# Antibody replacements against UPF0352 protein MS1910

The target was UPF0352 protein MS1910 from Pasteurellaceae.

Target sequence: MAINSKYQDKQVDEILKDIIEVLEKHKAPVDLSLVVLGNMVTNLLTSSVGANQRTVLAQAFSDALLNSVKTKHH

Starting VH and VL, each numbered sequentially: VH: QVQLQESGPGLVKPSETLSLTCTVSGFFNDGVFFHWVRQAPGKGLEWLGVIHKSGATYYNTPFTSRLTISVDTSKNQFSLKLSSVTAADTAVYYCARDELPLEAHWGQGTLVTVSS VL: EIVLTQSPDFQSVTPKEKVTITCRASQSVGKFLHWYQQKPDQSPKLLIKHASTLQSGIPSRFSGSGSGTDFTLTINSLEAEDAATYYCQQDYSSDTTFGQGTKLEIK

A model of the two together, with the target as the first chain:
Amino acid sequence: MAINSKYQDKQVDEILKDIIEVLEKHKAPVDLSLVVLGNMVTNLLTSSVGANQRTVLAQAFSDALLNSVKTKHH
Amino acid sequence: QVQLQESGPGLVKPSETLSLTCTVSGFFNDGVFFHWVRQAPGKGLEWLGVIHKSGATYYNTPFTSRLTISVDTSKNQFSLKLSSVTAADTAVYYCARDELPLEAHWGQGTLVTVSS
Amino acid sequence: EIVLTQSPDFQSVTPKEKVTITCRASQSVGKFLHWYQQKPDQSPKLLIKHASTLQSGIPSRFSGSGSGTDFTLTINSLEAEDAATYYCQQDYSSDTTFGQGTKLEIK
């Protein structure tokens, strides 16, 4: 997903690899994997982010996801 | 070293639009939010609203009909417009940068007086 | 609207004494309660986030406690530089609100 962040691509890729390995270990199909990842995003926002930033960040996240899916297929 | 500086007219006539700009230095990333907060002389703090660099906003409910917050990422600026001002809008206006989970930096504030 | 009521409104205190400021929310805000310090003619400064987490760079004499509706800011061994107005702030609701402030002066 194309969210601008202060973190290096290598750090992100290492964490992403570990998460993918967990999903593969459980043999999670795409629909289950999306449920798990969606719940993780929701839990991070609700436990750590105030309500007005939560709504704004959720919108920004959704817009970035949509844009990433369109851009990477081209 | 994040720095914020408010700029704009210090005097605004009643019924007109108060307009301020905040210029932000420092790293600009997706976990950063920009706020406007004001403080009437001798009074407490009042939160106005928040904007993300994507343009997504939320305004404090009493201000939804009068407040516009916008961002210009190419200039590292975000702005405030408050329409139909009265003497009750006289205050020091602060801009602030908030980086998640919560790391806040504030500008010095600028006094805006609403007077005829 | 979630109303935050601070107590006391004003306190004159002697250096090195312990100071306690309370914040009561009109409904539960969980741990989404933060404390700011504002010295005269300065912008607010974050002291405590999420009820009890000390912000980086803030002296350890500051601490926060509470959850739900009742919160406390404590200054152990007050310093002269702590003369300021203190605000609690909640961001549990979408309309963020501040308490009315507690002004501390040094005797």

Every structure here was computed, and all binding outcomes were inferred from those models without measurement.

## VH Phe33Leu

VH Phe33, in CDR-H1, rested against target Gln53, Val56 and Leu57. Leucine was predicted to be tolerated, and the starting design remained the baseline. It lost Val56 but kept Gln53 and Leu57, apparently enough for a smaller hydrophobic side chain to serve.

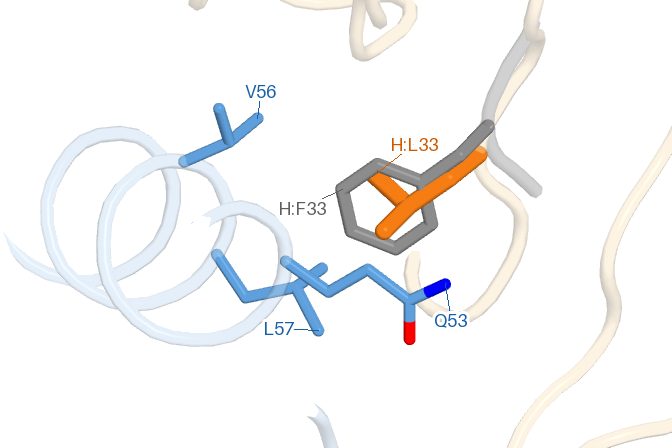
VH Phe33Leu, with the old side chain gray, the new one orange, and target Gln53, Val56 and Leu57 blue. Throughout, dashed lines are the polar contacts of just the one model drawn; only those that persist from model to model count as bonds in the text.

## VH Asp30Ser/Ala56Ser

VH Asp30 in CDR-H1 grazed target Ile3, Asn4 and Leu57, while VH Ala56 in CDR-H2 brushed Val56 and Gln59. The paired serines were predicted to be neutral and were not kept. VH Ser56 settled against target Val56, Ser30 stayed peripheral, and VH Glu99 lost its salt bridge to target Lys6, so small gains and losses may have cancelled.

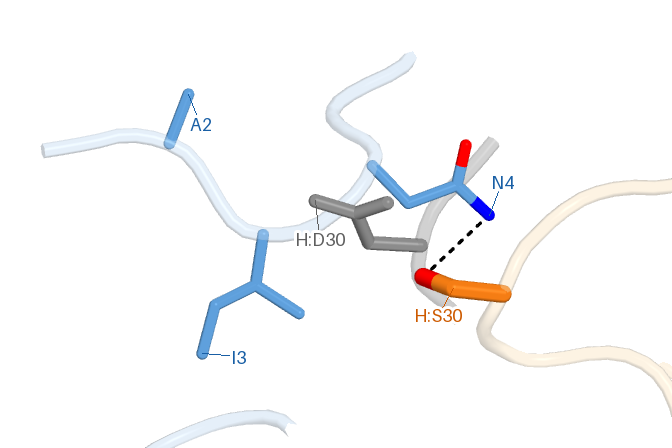
VH Asp30Ser beside target Ala2, Ile3 and Asn4.

## VH Pro101Val/VL Ser93Asp

VH Pro101 in CDR-H3 just reached target Ser48, and VL Ser93 in CDR-L3 skimmed Ala51 and Asn52. Replacing both was predicted to make little difference, leaving the baseline unchanged. The valine found no steady partner and the aspartate remained marginal, as might be expected at the interface rim, although VL His50 now met target Ser48.

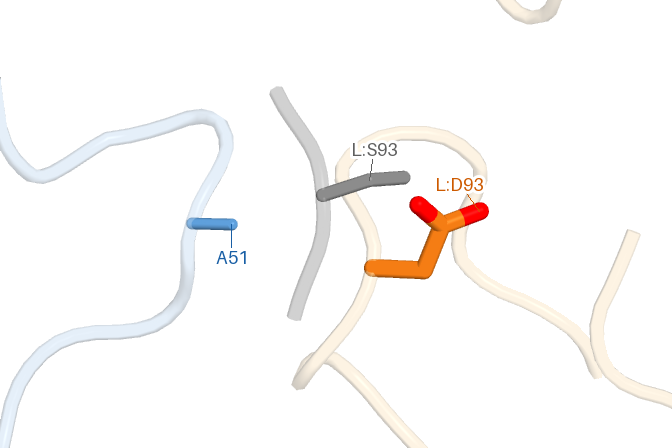
VL Ser93Asp near target Ala51.

## VH Asn29Asp/Ala56His

VH Asn29 in CDR-H1 lay loosely along target Asn4, Ser5 and Lys6, and VH Ala56 hardly reached Val56 and Gln59. This mutant was predicted to be advantageous and became the baseline. The histidine lay against target Gln59 and Ala60 and hydrogen-bonded to Asp63, whereas VH Asp29 only grazed Lys6. Better reach along the target helix seemed the likely reason, though the pair did not separate the contributions.

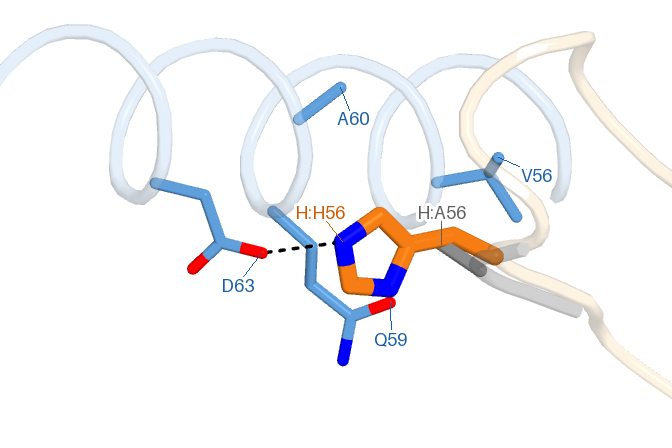
VH Ala56His with target Val56, Gln59, Ala60 and Asp63.

## VH His52Ile/VL Ser93Gln

VH His52 in CDR-H2 leaned on target Val56, and VL Ser93 lightly touched Ala51 and Asn52. The combination was predicted to be damaging and was dropped. Isoleucine still met Val56 and glutamine stayed peripheral, so neither offered a clear explanation. VH His35 did lose its packing against target Gln53, perhaps reflecting a disturbed fit nearby.

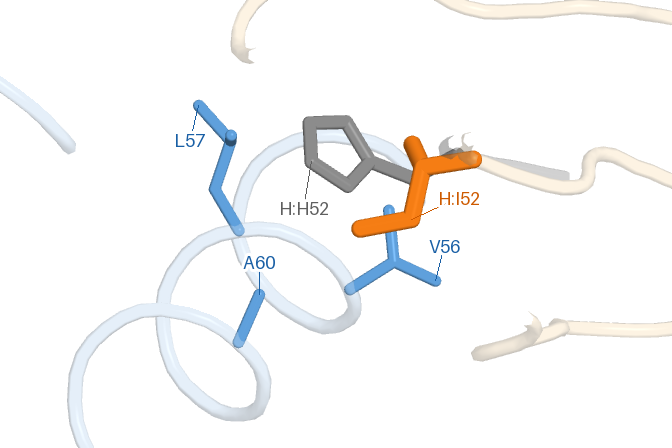
VH His52Ile beside target Val56, Leu57 and Ala60.

## VH Asp30Phe/VL Ser94His

VH Asp30 made glancing contact with target Ile3 and Leu57, and VL Ser94 in CDR-L3 hydrogen-bonded through its backbone to Asn52. Together the replacements were predicted to be beneficial, and both entered the baseline.

The phenyl ring sat among target Ile3, Leu57, Ala60 and Phe61, a nonpolar patch that probably suited it better than a carboxylate, and its backbone bonded to that of Asn4. VL His94 kept the Asn52 bond, contacted target Ala51 and hydrogen-bonded to Thr55. Either replacement could have contributed.

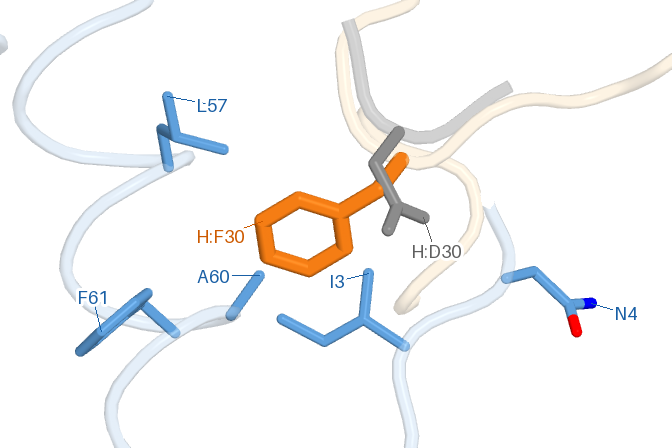
VH Asp30Phe among target Ile3, Asn4, Leu57, Ala60 and Phe61.

## VH His56Ala

VH His56 now hydrogen-bonded to target Gln59 and Asp63 and lay against Ala60. Reverting it alone was predicted to be deleterious, so histidine stayed. Alanine contacted Val56 and Gln59 but lost Ala60 and the hydrogen bonds, suggesting that a longer, polar side chain suited this stretch of helix.

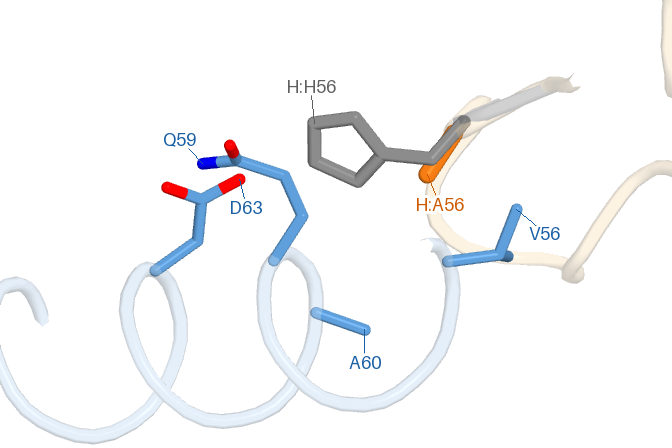
VH His56Ala facing target Val56, Gln59, Ala60 and Asp63.

## VH Phe30Tyr/Ser54Phe

VH Phe30 occupied the nonpolar patch, and VH Ser54 in CDR-H2 brushed target Ala60. The mutant was predicted to be severely damaging and was discarded. Tyrosine hydrogen-bonded to the target's Phe61 backbone but gave up Ala60 and the Asn4 bond, while VH Phe54 now contacted Ala60. The added hydroxyl, the second ring or both may have shifted CDR-H1 in its seat.

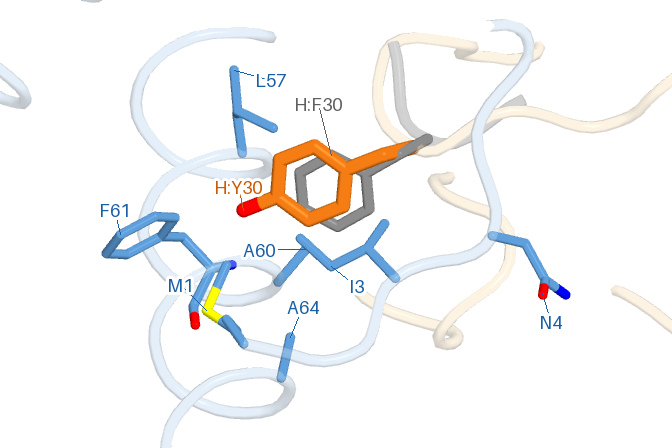
VH Phe30Tyr with target residues including Ile3, Asn4, Leu57, Ala60 and Phe61.

## VL Tyr92Arg

VL Tyr92 in CDR-L3 only skimmed target Ala51. Arginine was predicted to be neutral and was not adopted. It brought a positive charge near target Arg54 with no evident penalty, possibly because solvent could screen the pair.

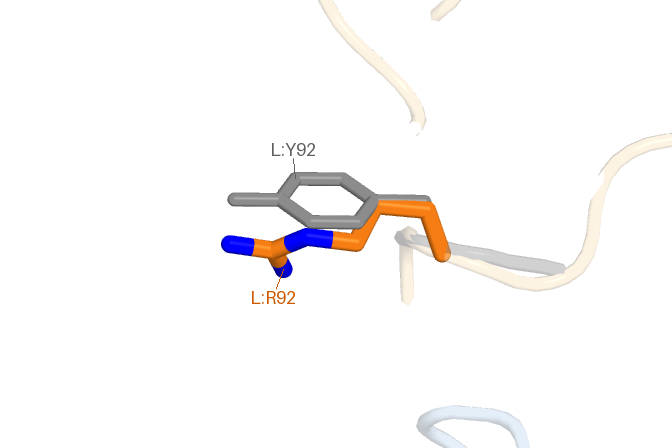
VL Tyr92Arg, with no target residue close enough to be drawn.

## VL Asp91Glu

VL Asp91 in CDR-L3 sat against target Gly50 and shared a main-chain hydrogen bond with Ala51. The longer acid was predicted to be tolerated, and the baseline stood. The Gly50 contact went, but the bond survived, presumably because it needed no side-chain atoms. Elsewhere, the VH Leu100 backbone gained a bond to target Lys6.

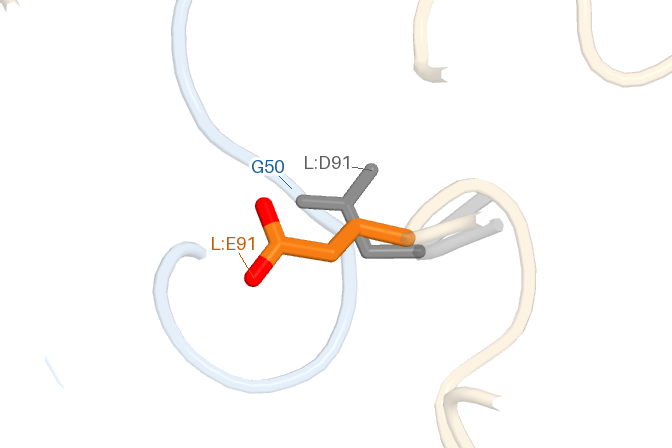
VL Asp91Glu next to target Gly50.

## VH Gly31Phe

VH Gly31 in CDR-H1 had no consistent contact with the target. Phenylalanine here was predicted to be advantageous and was carried forward. Its ring reached target Ile3, Ser5 and Leu57, and neighbouring VH Phe30 extended to Ala64. Covering more nonpolar surface probably outweighed the loss of the hydrogen bond between VH Asp98 and target Gln53.

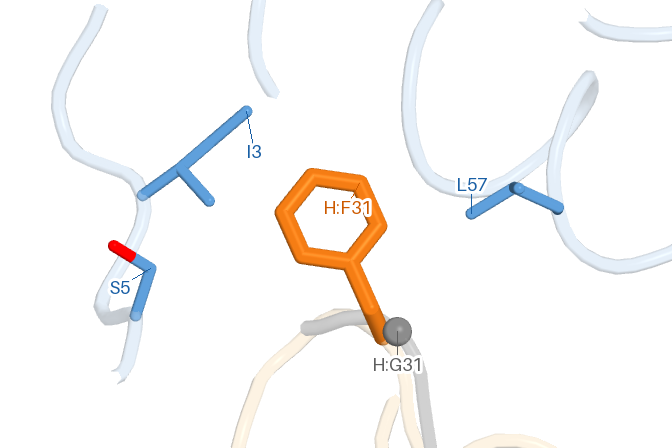
VH Gly31Phe with target Ile3, Ser5 and Leu57.

## VH Lys53Asn/Glu99Asp

VH Lys53 in CDR-H2 hydrogen-bonded to target Asn4, and VH Glu99 in CDR-H3 formed a salt bridge with Lys6. Shortening both was predicted to be neutral, and neither change was kept. Both lost their partners, while VH Asp98 regained its bond to target Gln53. Those polar links may have been worth little, or their loss was compensated.

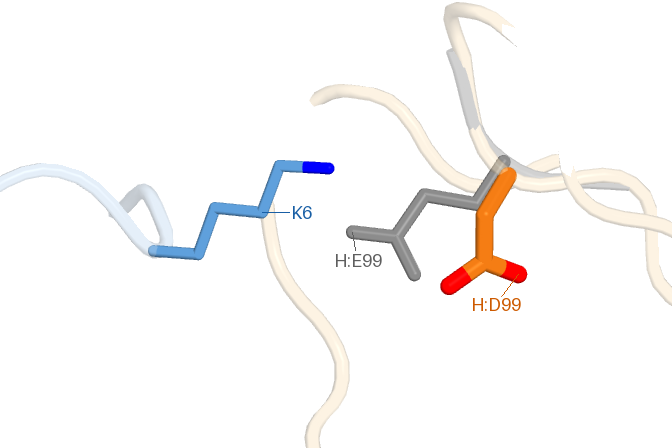
VH Glu99Asp near target Lys6.

## VH Phe30Asp/His56Ala

VH Phe30 contacted target Ile3, Leu57, Ala60, Phe61 and Ala64, while VH His56 spanned Val56, Gln59, Ala60 and Asp63. Restoring both starting residues was predicted to be strongly deleterious, so the baseline held. Aspartate engaged only target Asn4, and alanine only Val56. The drop exceeded that of the earlier histidine reversion, suggesting that hydrogen bonds to Asn4 could not replace burial of the ring.

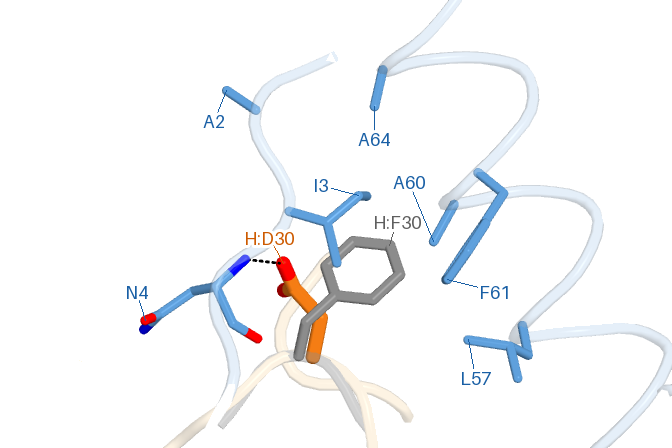
VH Phe30Asp amid target residues including Ile3, Asn4, Leu57, Phe61 and Ala64.

## VH His56Ser/Ala104Ile

VH His56 hydrogen-bonded to target Gln59 and Asp63, whereas VH Ala104 in CDR-H3 had no stable target partner. This pair was predicted to be damaging and was set aside. Serine merely grazed the helix, isoleucine gained no contact, and VH Leu100 lost its bond to target Lys6. Serine's short reach was the likelier cause, although an indirect effect of isoleucine remained possible.

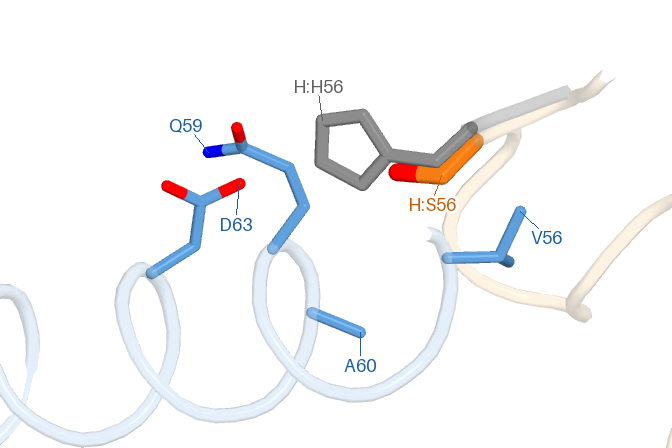
VH His56Ser opposite target Val56, Gln59, Ala60 and Asp63.

## VH His56Gln/Asp98Asn

VH His56 held the same helical contacts, and VH Asp98 in CDR-H3 lightly touched target Gln53. The two amides were predicted to be tolerated, without displacing the baseline. Glutamine contacted target Val56 and Gln59 but lacked histidine's hydrogen bonds, while asparagine bonded to Gln53. Glutamine's length may have sufficed, or the new bond compensated; either way, the Asp63 bond appeared dispensable here.

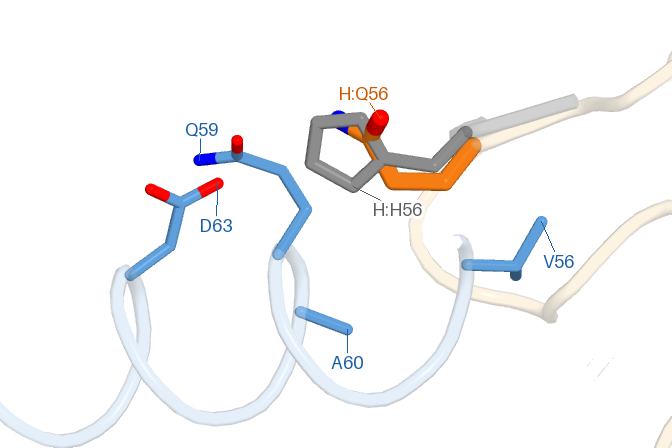
VH His56Gln alongside target Val56, Gln59, Ala60 and Asp63.

## VH Asp98Val

VH Asp98 again began in slight contact with target Gln53. Valine was predicted to be neutral and was not retained. It touched Gln53 just as lightly, and VH Glu99 lost its salt bridge to target Lys6, suggesting that neither the charge at 98 nor that bridge was essential.

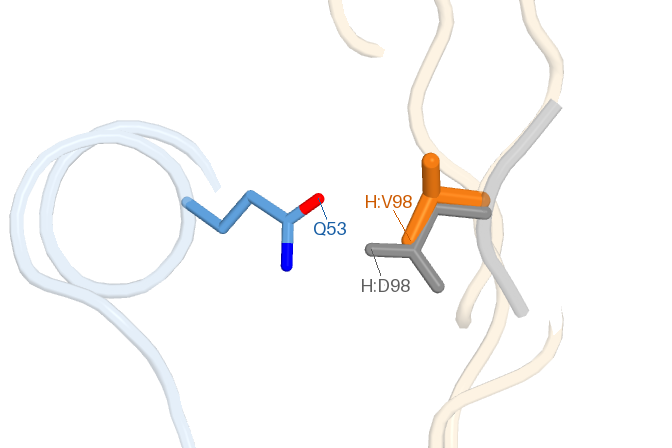
VH Asp98Val beside target Gln53.

## VH Asn29Asp/Asp30Phe/Gly31Phe/Ala56His with VL Ser94His

The best design carried these replacements. Together they were predicted to be strongly beneficial relative to the start, with a confidently modelled interface.

Final sequences: VH: QVQLQESGPGLVKPSETLSLTCTVSGFFDFFVFFHWVRQAPGKGLEWLGVIHKSGHTYYNTPFTSRLTISVDTSKNQFSLKLSSVTAADTAVYYCARDELPLEAHWGQGTLVTVSS VL: EIVLTQSPDFQSVTPKEKVTITCRASQSVGKFLHWYQQKPDQSPKLLIKHASTLQSGIPSRFSGSGSGTDFTLTINSLEAEDAATYYCQQDYSHDTTFGQGTKLEIK

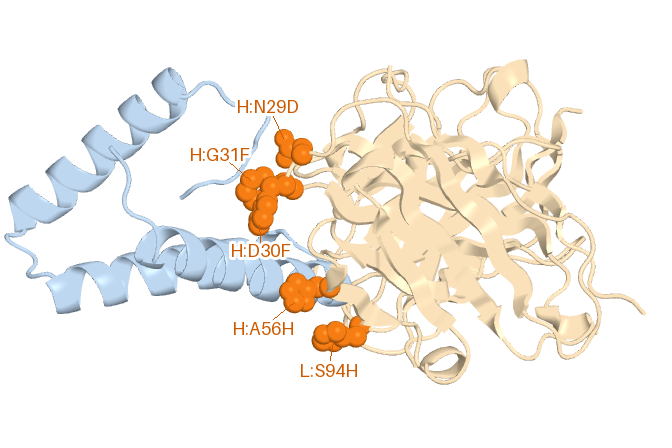
The final complex, with the target pale blue, the binder pale orange and side chains that differ from the start as orange spheres.

The predictions favored phenylalanines at VH 30 and 31, covering the target's nonpolar patch around Ile3 and Leu57. At VH 56 they favored histidine reaching toward target Gln59 and Asp63, with glutamine tolerated alongside VH Asn98. VH 33 accepted either hydrophobic residue tried against target Gln53 and Leu57. VL 91 and 94 held target Ala51 and Asn52 through backbone hydrogen bonds, and VL His94 added one to Thr55, although neither it nor VH Asp29 was tested alone.

The models argued against short side chains at VH 56, aspartate at VH 30, and the combinations VH Phe30Tyr/Ser54Phe and VH His52Ile/VL Ser93Gln. Changing peripheral charges did little. Overall, they favored well-fitted nonpolar rings in CDR-H1, supported by a polar CDR-H2 side chain long enough to reach along the target helix.